# Substitutions in a nanobody directed at an archaeal EFTu-like domain

The target is a translation elongation factor EFTu-like domain-containing protein from unclassified Archaea.

Target sequence: MGEFLIQSPFADGDEMVLQGIVQSGTVYIGTRLKLIGVEAAVISIEQFNKKISSASQGMNVGLRIKRVKDAEHLSDKIVEF

Starting nanobody, numbered sequentially rather than by an antibody scheme: QVQLQESGGGLVQPGGSLTLSCAASGYTDNTLGLGWFRQAPGKENEGVAAISAATGVPTYADSVKGRFTISRDNAKDTVYLRMNSLKPEDTAIYYCASEVLDRERNRVSYYWGQGTQVTVSS

Backbone model:
Amino acid sequence: MGEFLIQSPFADGDEMVLQGIVQSGTVYIGTRLKLIGVEAAVISIEQFNKKISSASQGMNVGLRIKRVKDAEHLSDKIVEF
Amino acid sequence: QVQLQESGGGLVQPGGSLTLSCAASGYTDNTLGLGWFRQAPGKENEGVAAISAATGVPTYADSVKGRFTISRDNAKDTVYLRMNSLKPEDTAIYYCASEVLDRERNRVSYYWGQGTQVTVSS
């Protein structure tokens, strides 16, 4: 069980990046984020324009997912995983 | 725009210590994190340590845990990398890096310093 604070969502074609901070737990590739009304699997974890294998509490990372509608509503939200 | 300048590199014997400094100018509320990376000749650039701007939480590569410490001053203008128990394998150019929310370009932007050479040799 973990929480991720979304600072800003960024569109990237058919994907998007949720830039934010891991509040608790550890995020891995394939981790499912419980977004508003939908789940999304983490495709990659990005930091300093490099892919990393995991992100733990306190790290600032971008979580790449398949694009979801109405992404603006995700800014400043904490989502569970 | 963030500008980064490293200093403190040099030649040191195995087992020795160095502290690298990174002077950051143009720091803003949009800064996400600061980090140290290194590149040895013929090898890929690798992350060494990073510190979150928001939380102050450090992270380290496994190869440097227990030997290196990242920190920043209270003014948030300078980031340090204290390196102890240096090994020949730590020889590399060390780069300071910054990760910034770029709201004008709707993306994350990355800034890198010029690098400072660390050589660990007997």
């Amino acid at each position: 069980m973990g929480e991720f604070l979304i600072q800003s969502p960024f569109a990237d074609g058919d994907e998007m990046v949720l830039q934010g901070i891991v509040q608790s737990g550890t995020v891995y590739i394939g981790t499912r984020l419980k977004l508003i009304g939908v789940e999304a699997a983490v495709i990659s974890i990005e930091q300093f324009n490099k892919k990393i294998s995991s992100a733990s509490q306190g790290m600032n990372v971008g979580l790449r997912i398949k694009r979801v509608k109405d992404a603006e509503h995700l800014s400043d939200k904490i989502v569970e995983f | 725009q963030v500008q980064l300048q490293e200093s403190g590199g040099g030649l040191v014997q195995p087992g020795g210590s160095l502290t690298l400094s990174c002077a950051a100018s143009g720091y803003t509320d949009n800064t996400l994190g600061l980090g140290w990376f290194r590149q040895a000749p013929g090898k890929e650039n690798e992350g060494v340590a990073a510190i979150s701007a928001a939380t102050g939480v450090p992270t380290y590569a496994d190869s440097v845990k227990g030997r290196f410490t990242i920190s920043r001053d209270n003014a948030k203008d300078t980031v340090y990398l204290r390196m102890n128990s240096l090994k020949p394998e730590d020889t590399a150019i060390y780069y300071c890096a910054s990760e910034v929310l770029d709201r004008e370009r709707n993306r994350v932007s990355y800034y890198w310093g010029q690098g400072t050479q660390v050589t660990v040799s007997s």

All structures and changes in binding described here are computed predictions, not measurements.

## 1. N106G

In the starting nanobody, the first reference, N106 of CDR3 rests against target F10. Replacing it with glycine leaves predicted binding about the same, and the substitution is not kept. G106 only grazes F10, and binder V108 also loses its contact with that ring, so this packing appears to contribute little in the starting design.

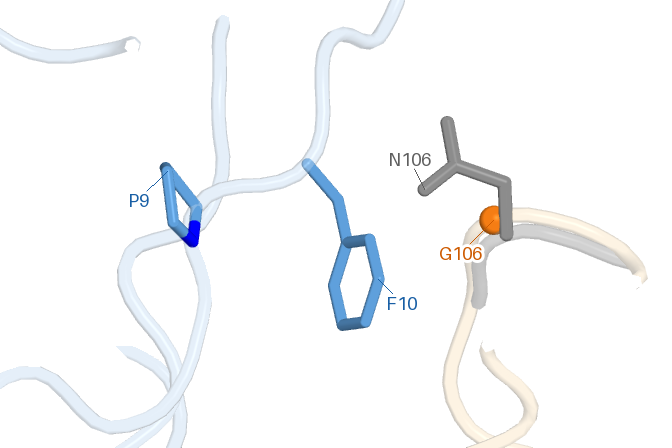
N106G near target P9 and F10, with the old side chain in gray, the new residue in orange and the target in blue. Each close-up shows one of several predicted models, with close polar atoms joined by dashes; the description keeps to bonds found in a majority of the models.

## 2. Y110K

Y110 in CDR3 lies against F48 and N49 in a target loop. A lysine here is predicted to weaken binding, so tyrosine stays. K110 still reaches F48 but loses N49, and a flexible, charged chain probably covers this loop less well than a broad aromatic ring.

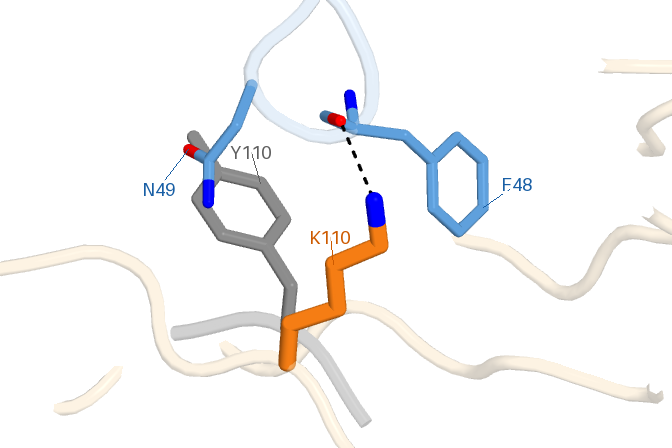
Y110K beside target F48 and N49.

## 3. V108L

V108, also in CDR3, contacts the target strand residues F10 and Q19. With leucine in its place, predicted binding is stronger, and this design becomes the reference. L108 has the same partners, which suggests that the longer hydrophobic side chain fills the space between them more completely.

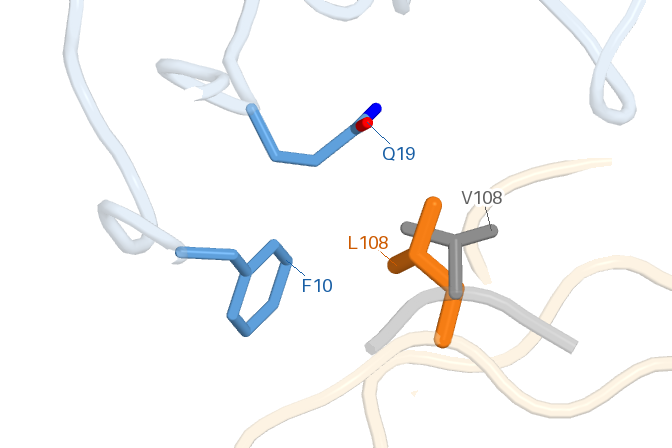
V108L with target F10 and Q19.

## 4. G33E

G33 in CDR1 has no side chain and makes only glancing contact with target F48. Glutamate is predicted to be damaging and is not adopted. E33 gains packing against target F48 and N60, but binder E99 loses its hydrogen bond to the F48 backbone. A second carboxylate near E99 may repel it, or may be costly to remove from water.

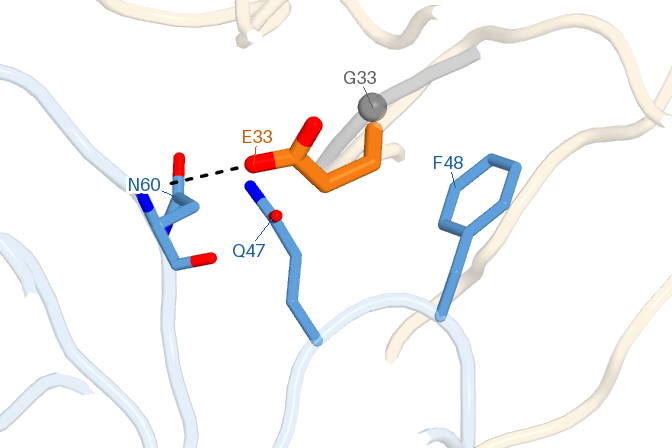
G33E among target Q47, F48 and N60.

## 5. L32P/Y110F

This design changes both L32 in CDR1, which contacts target Q19, and Y110, which covers target F48 and N49. Predicted binding is much weaker, and neither substitution is retained. P32 touches target N60 instead of Q19, while F110 keeps F48 but loses N49. Proline may distort CDR1, and the tyrosine hydroxyl may matter near N49, but their effects cannot be separated.

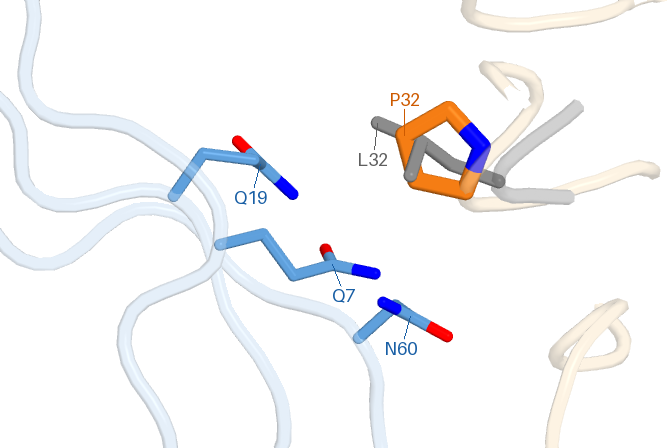
L32P with target Q7, Q19 and N60.

## 6. T59I

Binder T59 in CDR2 sits against target M59. Isoleucine is predicted to weaken binding, leaving the reference in place. I59 meets the same methionine, so the contacts do not explain the result. The site may prefer threonine's smaller size or its hydroxyl.

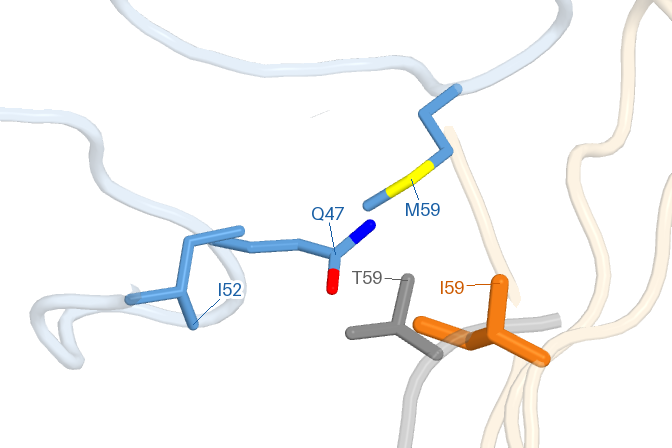
T59I near target Q47, I52 and M59.

## 7. S52A/N106R

In the reference, S52 of CDR2 forms a hydrogen bond with target N60, and N106 leans on target F10. The paired substitution is predicted to be advantageous, and both changes join V108L in a new reference.

A52 gives up the hydrogen bond and only brushes target G58 and N60, while R106 stays against F10. Elsewhere, binder L32 gains contact with N60, and binder R103 bonds to the backbone of target Q7. The loops may settle more favorably on the target, although neither substitution can be credited alone.

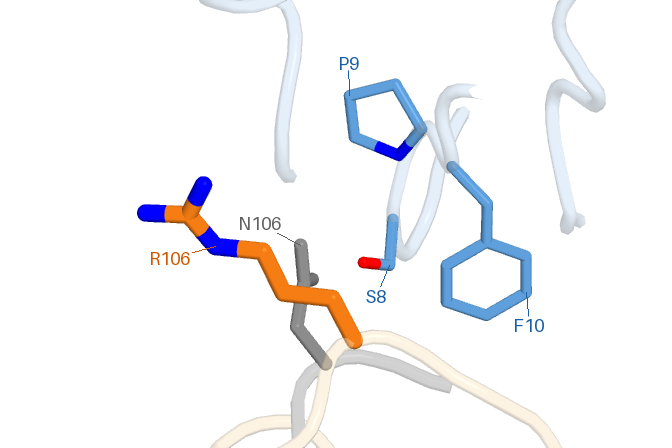
N106R alongside target S8, P9 and F10.

## 8. R107G

R107 in CDR3 has only marginal contact with target F10. Glycine is predicted to be tolerated, with no clear gain, and the reference stands. G107 is similarly peripheral, and the bond from binder R103 to target Q7 disappears. Neither that bond nor the R107 side chain seems essential.

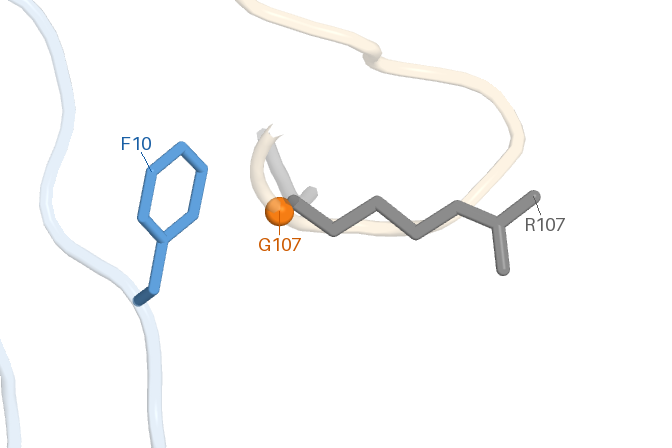
R107G next to target F10.

## 9. V57T

V57 in CDR2 lies over target G58. Predicted binding is essentially unchanged with threonine, which is not carried forward. The similarly shaped T57 preserves the packing and adds a hydrogen bond to the G58 backbone, while binder Y110 gains one to the backbone of target N49. These bonds may do little more than replace those the same groups would make with water.

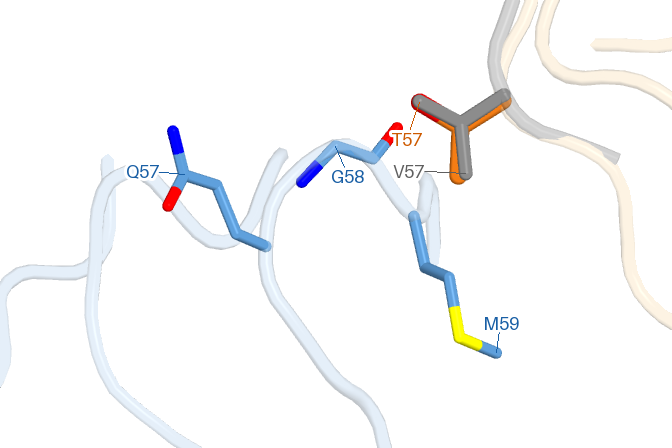
V57T with target Q57, G58 and M59.

## 10. R103H

R103 in CDR3 forms a hydrogen bond with the backbone of target Q7. Histidine makes little difference to predicted binding, and arginine is retained. H103 has no persistent contact with the target, supporting the inference that the Q7 bond is dispensable.

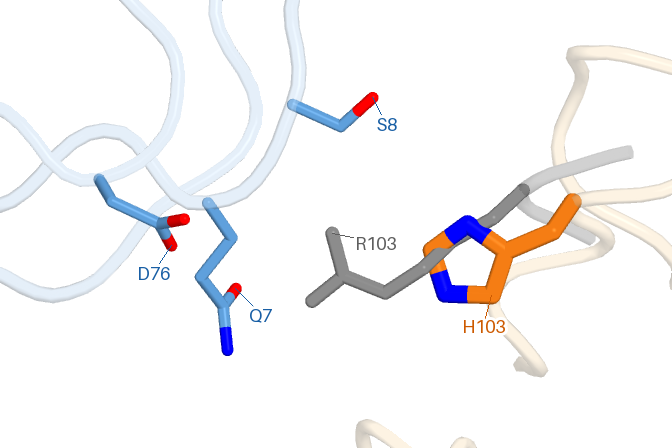
R103H in the vicinity of target Q7, S8 and D76.

## 11. V57Y

Here tyrosine replaces the compact binder V57, which rests on target G58. Predicted binding is weaker, and the design is set aside. Y57 keeps G58 and extends to target M59, so lost contact is not the explanation. Since threonine is tolerated, the likelier difficulty is accommodating a large ring close to the target backbone.

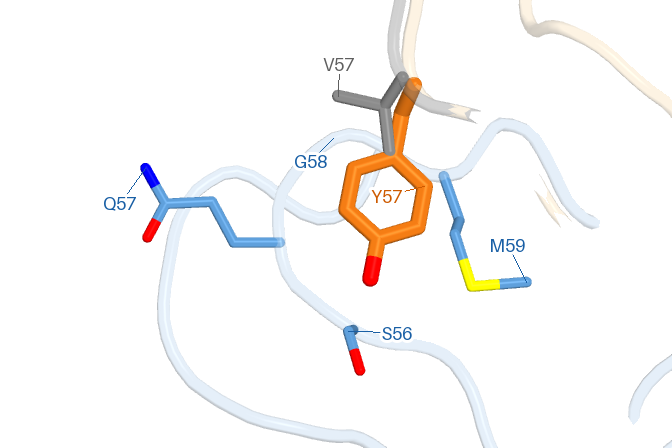
V57Y beside target S56, Q57, G58 and M59.

## 12. L34I

L34 in CDR1 scarcely reaches target F48. Its isomer isoleucine is predicted to be neutral and is not kept. I34 remains at the fringe of F48, and the bond from binder R103 to target Q7 is again lost. A conservative change with so little target contact probably has little to alter.

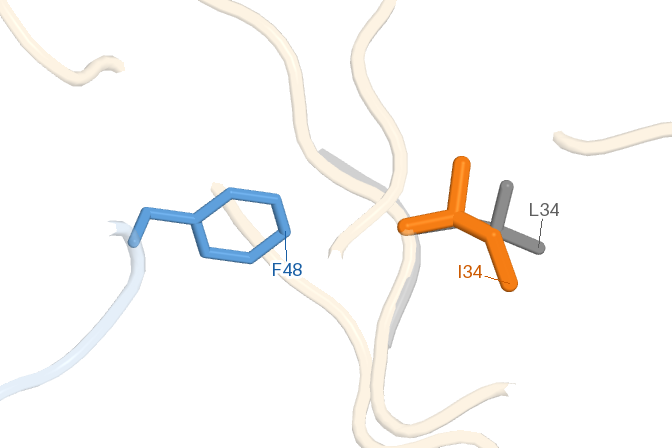
L34I near target F48.

## 13. L101Q

L101 in CDR3 nestles against target S8 and F10. Glutamine is predicted to weaken binding, so leucine remains. Q101 still contacts F10 and now forms a hydrogen bond with S8. The polar bond apparently fails to compensate for leucine's nonpolar packing beside the aromatic ring.

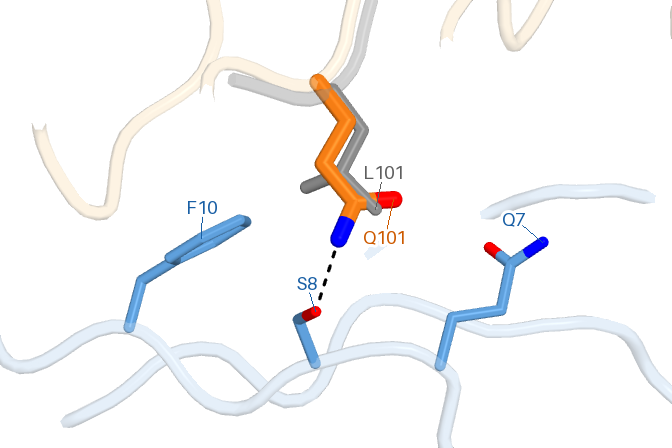
L101Q with target Q7, S8 and F10.

## 14. A97I/L101D

Two CDR3 residues change together: A97, which abuts target F48, and L101, which covers target S8 and F10. The combination is predicted to be severely damaging and is discarded. I97 still meets F48, whereas D101 bonds to S8 but loses F10, and binder R103 releases target Q7. Poor tolerance of a charge at position 101 would agree with the glutamine result, but crowding by the larger I97 could also contribute.

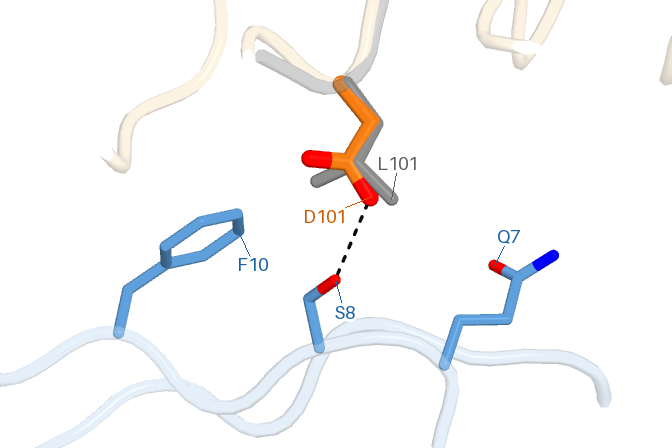
L101D with target Q7, S8 and F10.

## 15. G33N

Asparagine replaces binder G33, which only skims target F48. Predicted binding is much stronger, and this design becomes the reference. N33 fits against target Q47 and F48 and forms a hydrogen bond with the backbone of target N60. Binder A50 loses its contact with F48, and binder R103 its bond to target Q7.

Unlike glutamate at this position, asparagine preserves the bond from binder E99 to the F48 backbone. A shorter, neutral amide can probably fill the space and satisfy a backbone group without introducing an unfavorable charge.

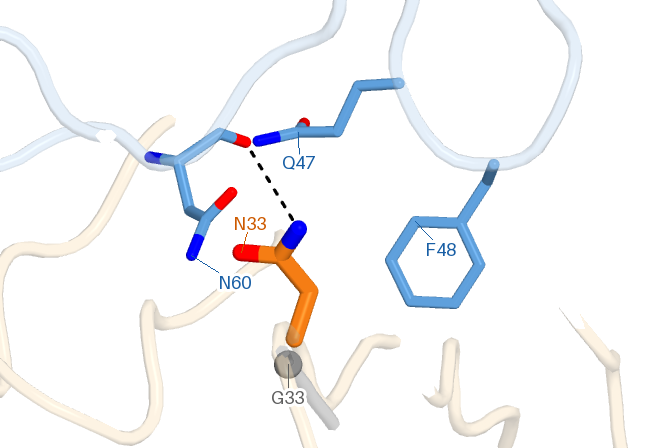
G33N among target Q47, F48 and N60.

## 16. A54V

A54 in CDR2 lies just within reach of target I21. Valine leaves predicted binding about where it was and is not adopted. V54 does make fuller contact with I21, but this added hydrophobic patch may be too small or too exposed to matter.

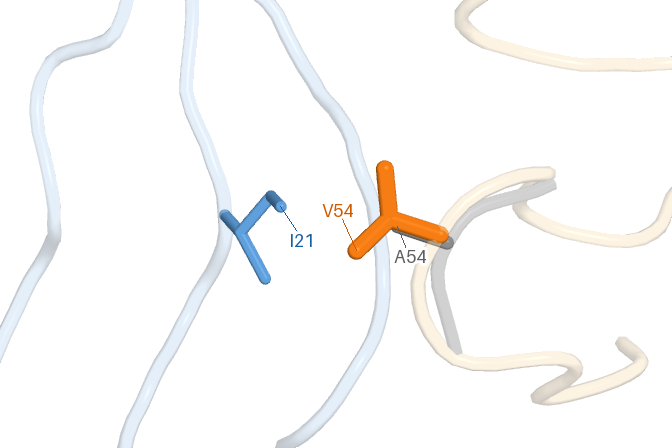
A54V beside target I21.

## 17. L32T/L108I

Binder L32 contacts target Q19 and N60, while binder L108 contacts target F10 and Q19. Replacing both is predicted to be tolerated without clear benefit, so the reference is unchanged. T32 keeps N60 but loses Q19, and I108 retains both partners. Binder R103 gains a hydrogen bond to the target Q7 backbone and a salt bridge with target D76, and binder R106 bonds to the backbone of target P9. These polar gains may offset reduced packing, or all the changes may be minor.

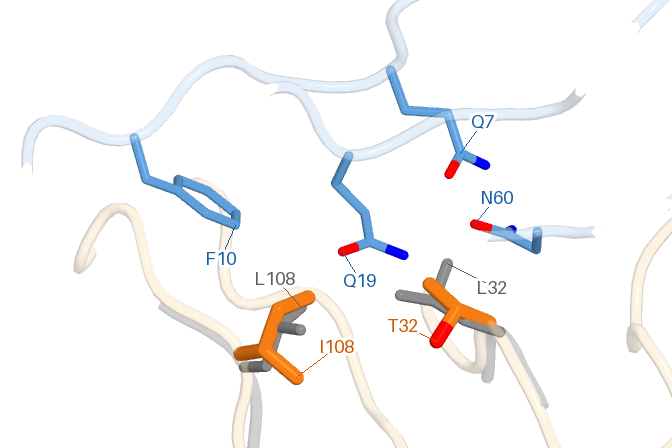
L32T/L108I with target Q7, F10, Q19 and N60.

## The best design and what the predictions favor

The best design overall is design 15, which carries G33N/S52A/N106R/V108L. Its predicted binding is much stronger than that of the starting nanobody, and its interface is modelled with confidence.

Final sequence: QVQLQESGGGLVQPGGSLTLSCAASGYTDNTLNLGWFRQAPGKENEGVAAIAAATGVPTYADSVKGRFTISRDNAKDTVYLRMNSLKPEDTAIYYCASEVLDRERRRLSYYWGQGTQVTVSS

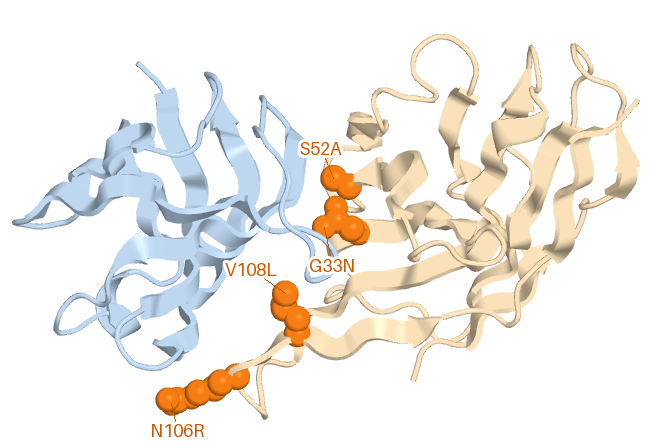
The final complex, with the target in pale blue, the binder in pale orange and the side chains that differ from the start as orange spheres.

The modelled interface centers on two aromatic target residues, F48 and F10. Target F48 is surrounded by binder N33, A97, E99 and Y110, together with the framework residue F37, which also contacts target K50. Here the predictions favor a small, neutral amide at position 33 that can bond to the target N60 backbone while E99 keeps its bond to the F48 backbone. They also favor tyrosine at position 110, spanning target F48 and N49.

Around target F10, the predictions favor nonpolar side chains, with leucine at both binder positions 101 and 108. Binder L32 extends this surface over target Q19 and N60. In CDR2, compact residues suit target G58 and M59: T55 bonds to the G58 backbone, position 57 accepts valine or threonine, and position 59 prefers threonine to isoleucine. Binder A52 and R106 are supported only as a pair.

The predictions argue against glutamate at binder position 33, lysine at 110, a polar residue at 101 and added bulk at 57 or 59, as well as the combinations L32P/Y110F and A97I/L101D. Extra hydrogen bonds or contacts at positions 54, 57 and 103 bring no evident predicted gain. What the predictions favor is a close fit around the two target phenylalanines, with polar groups placed where they add to that packing rather than replace it.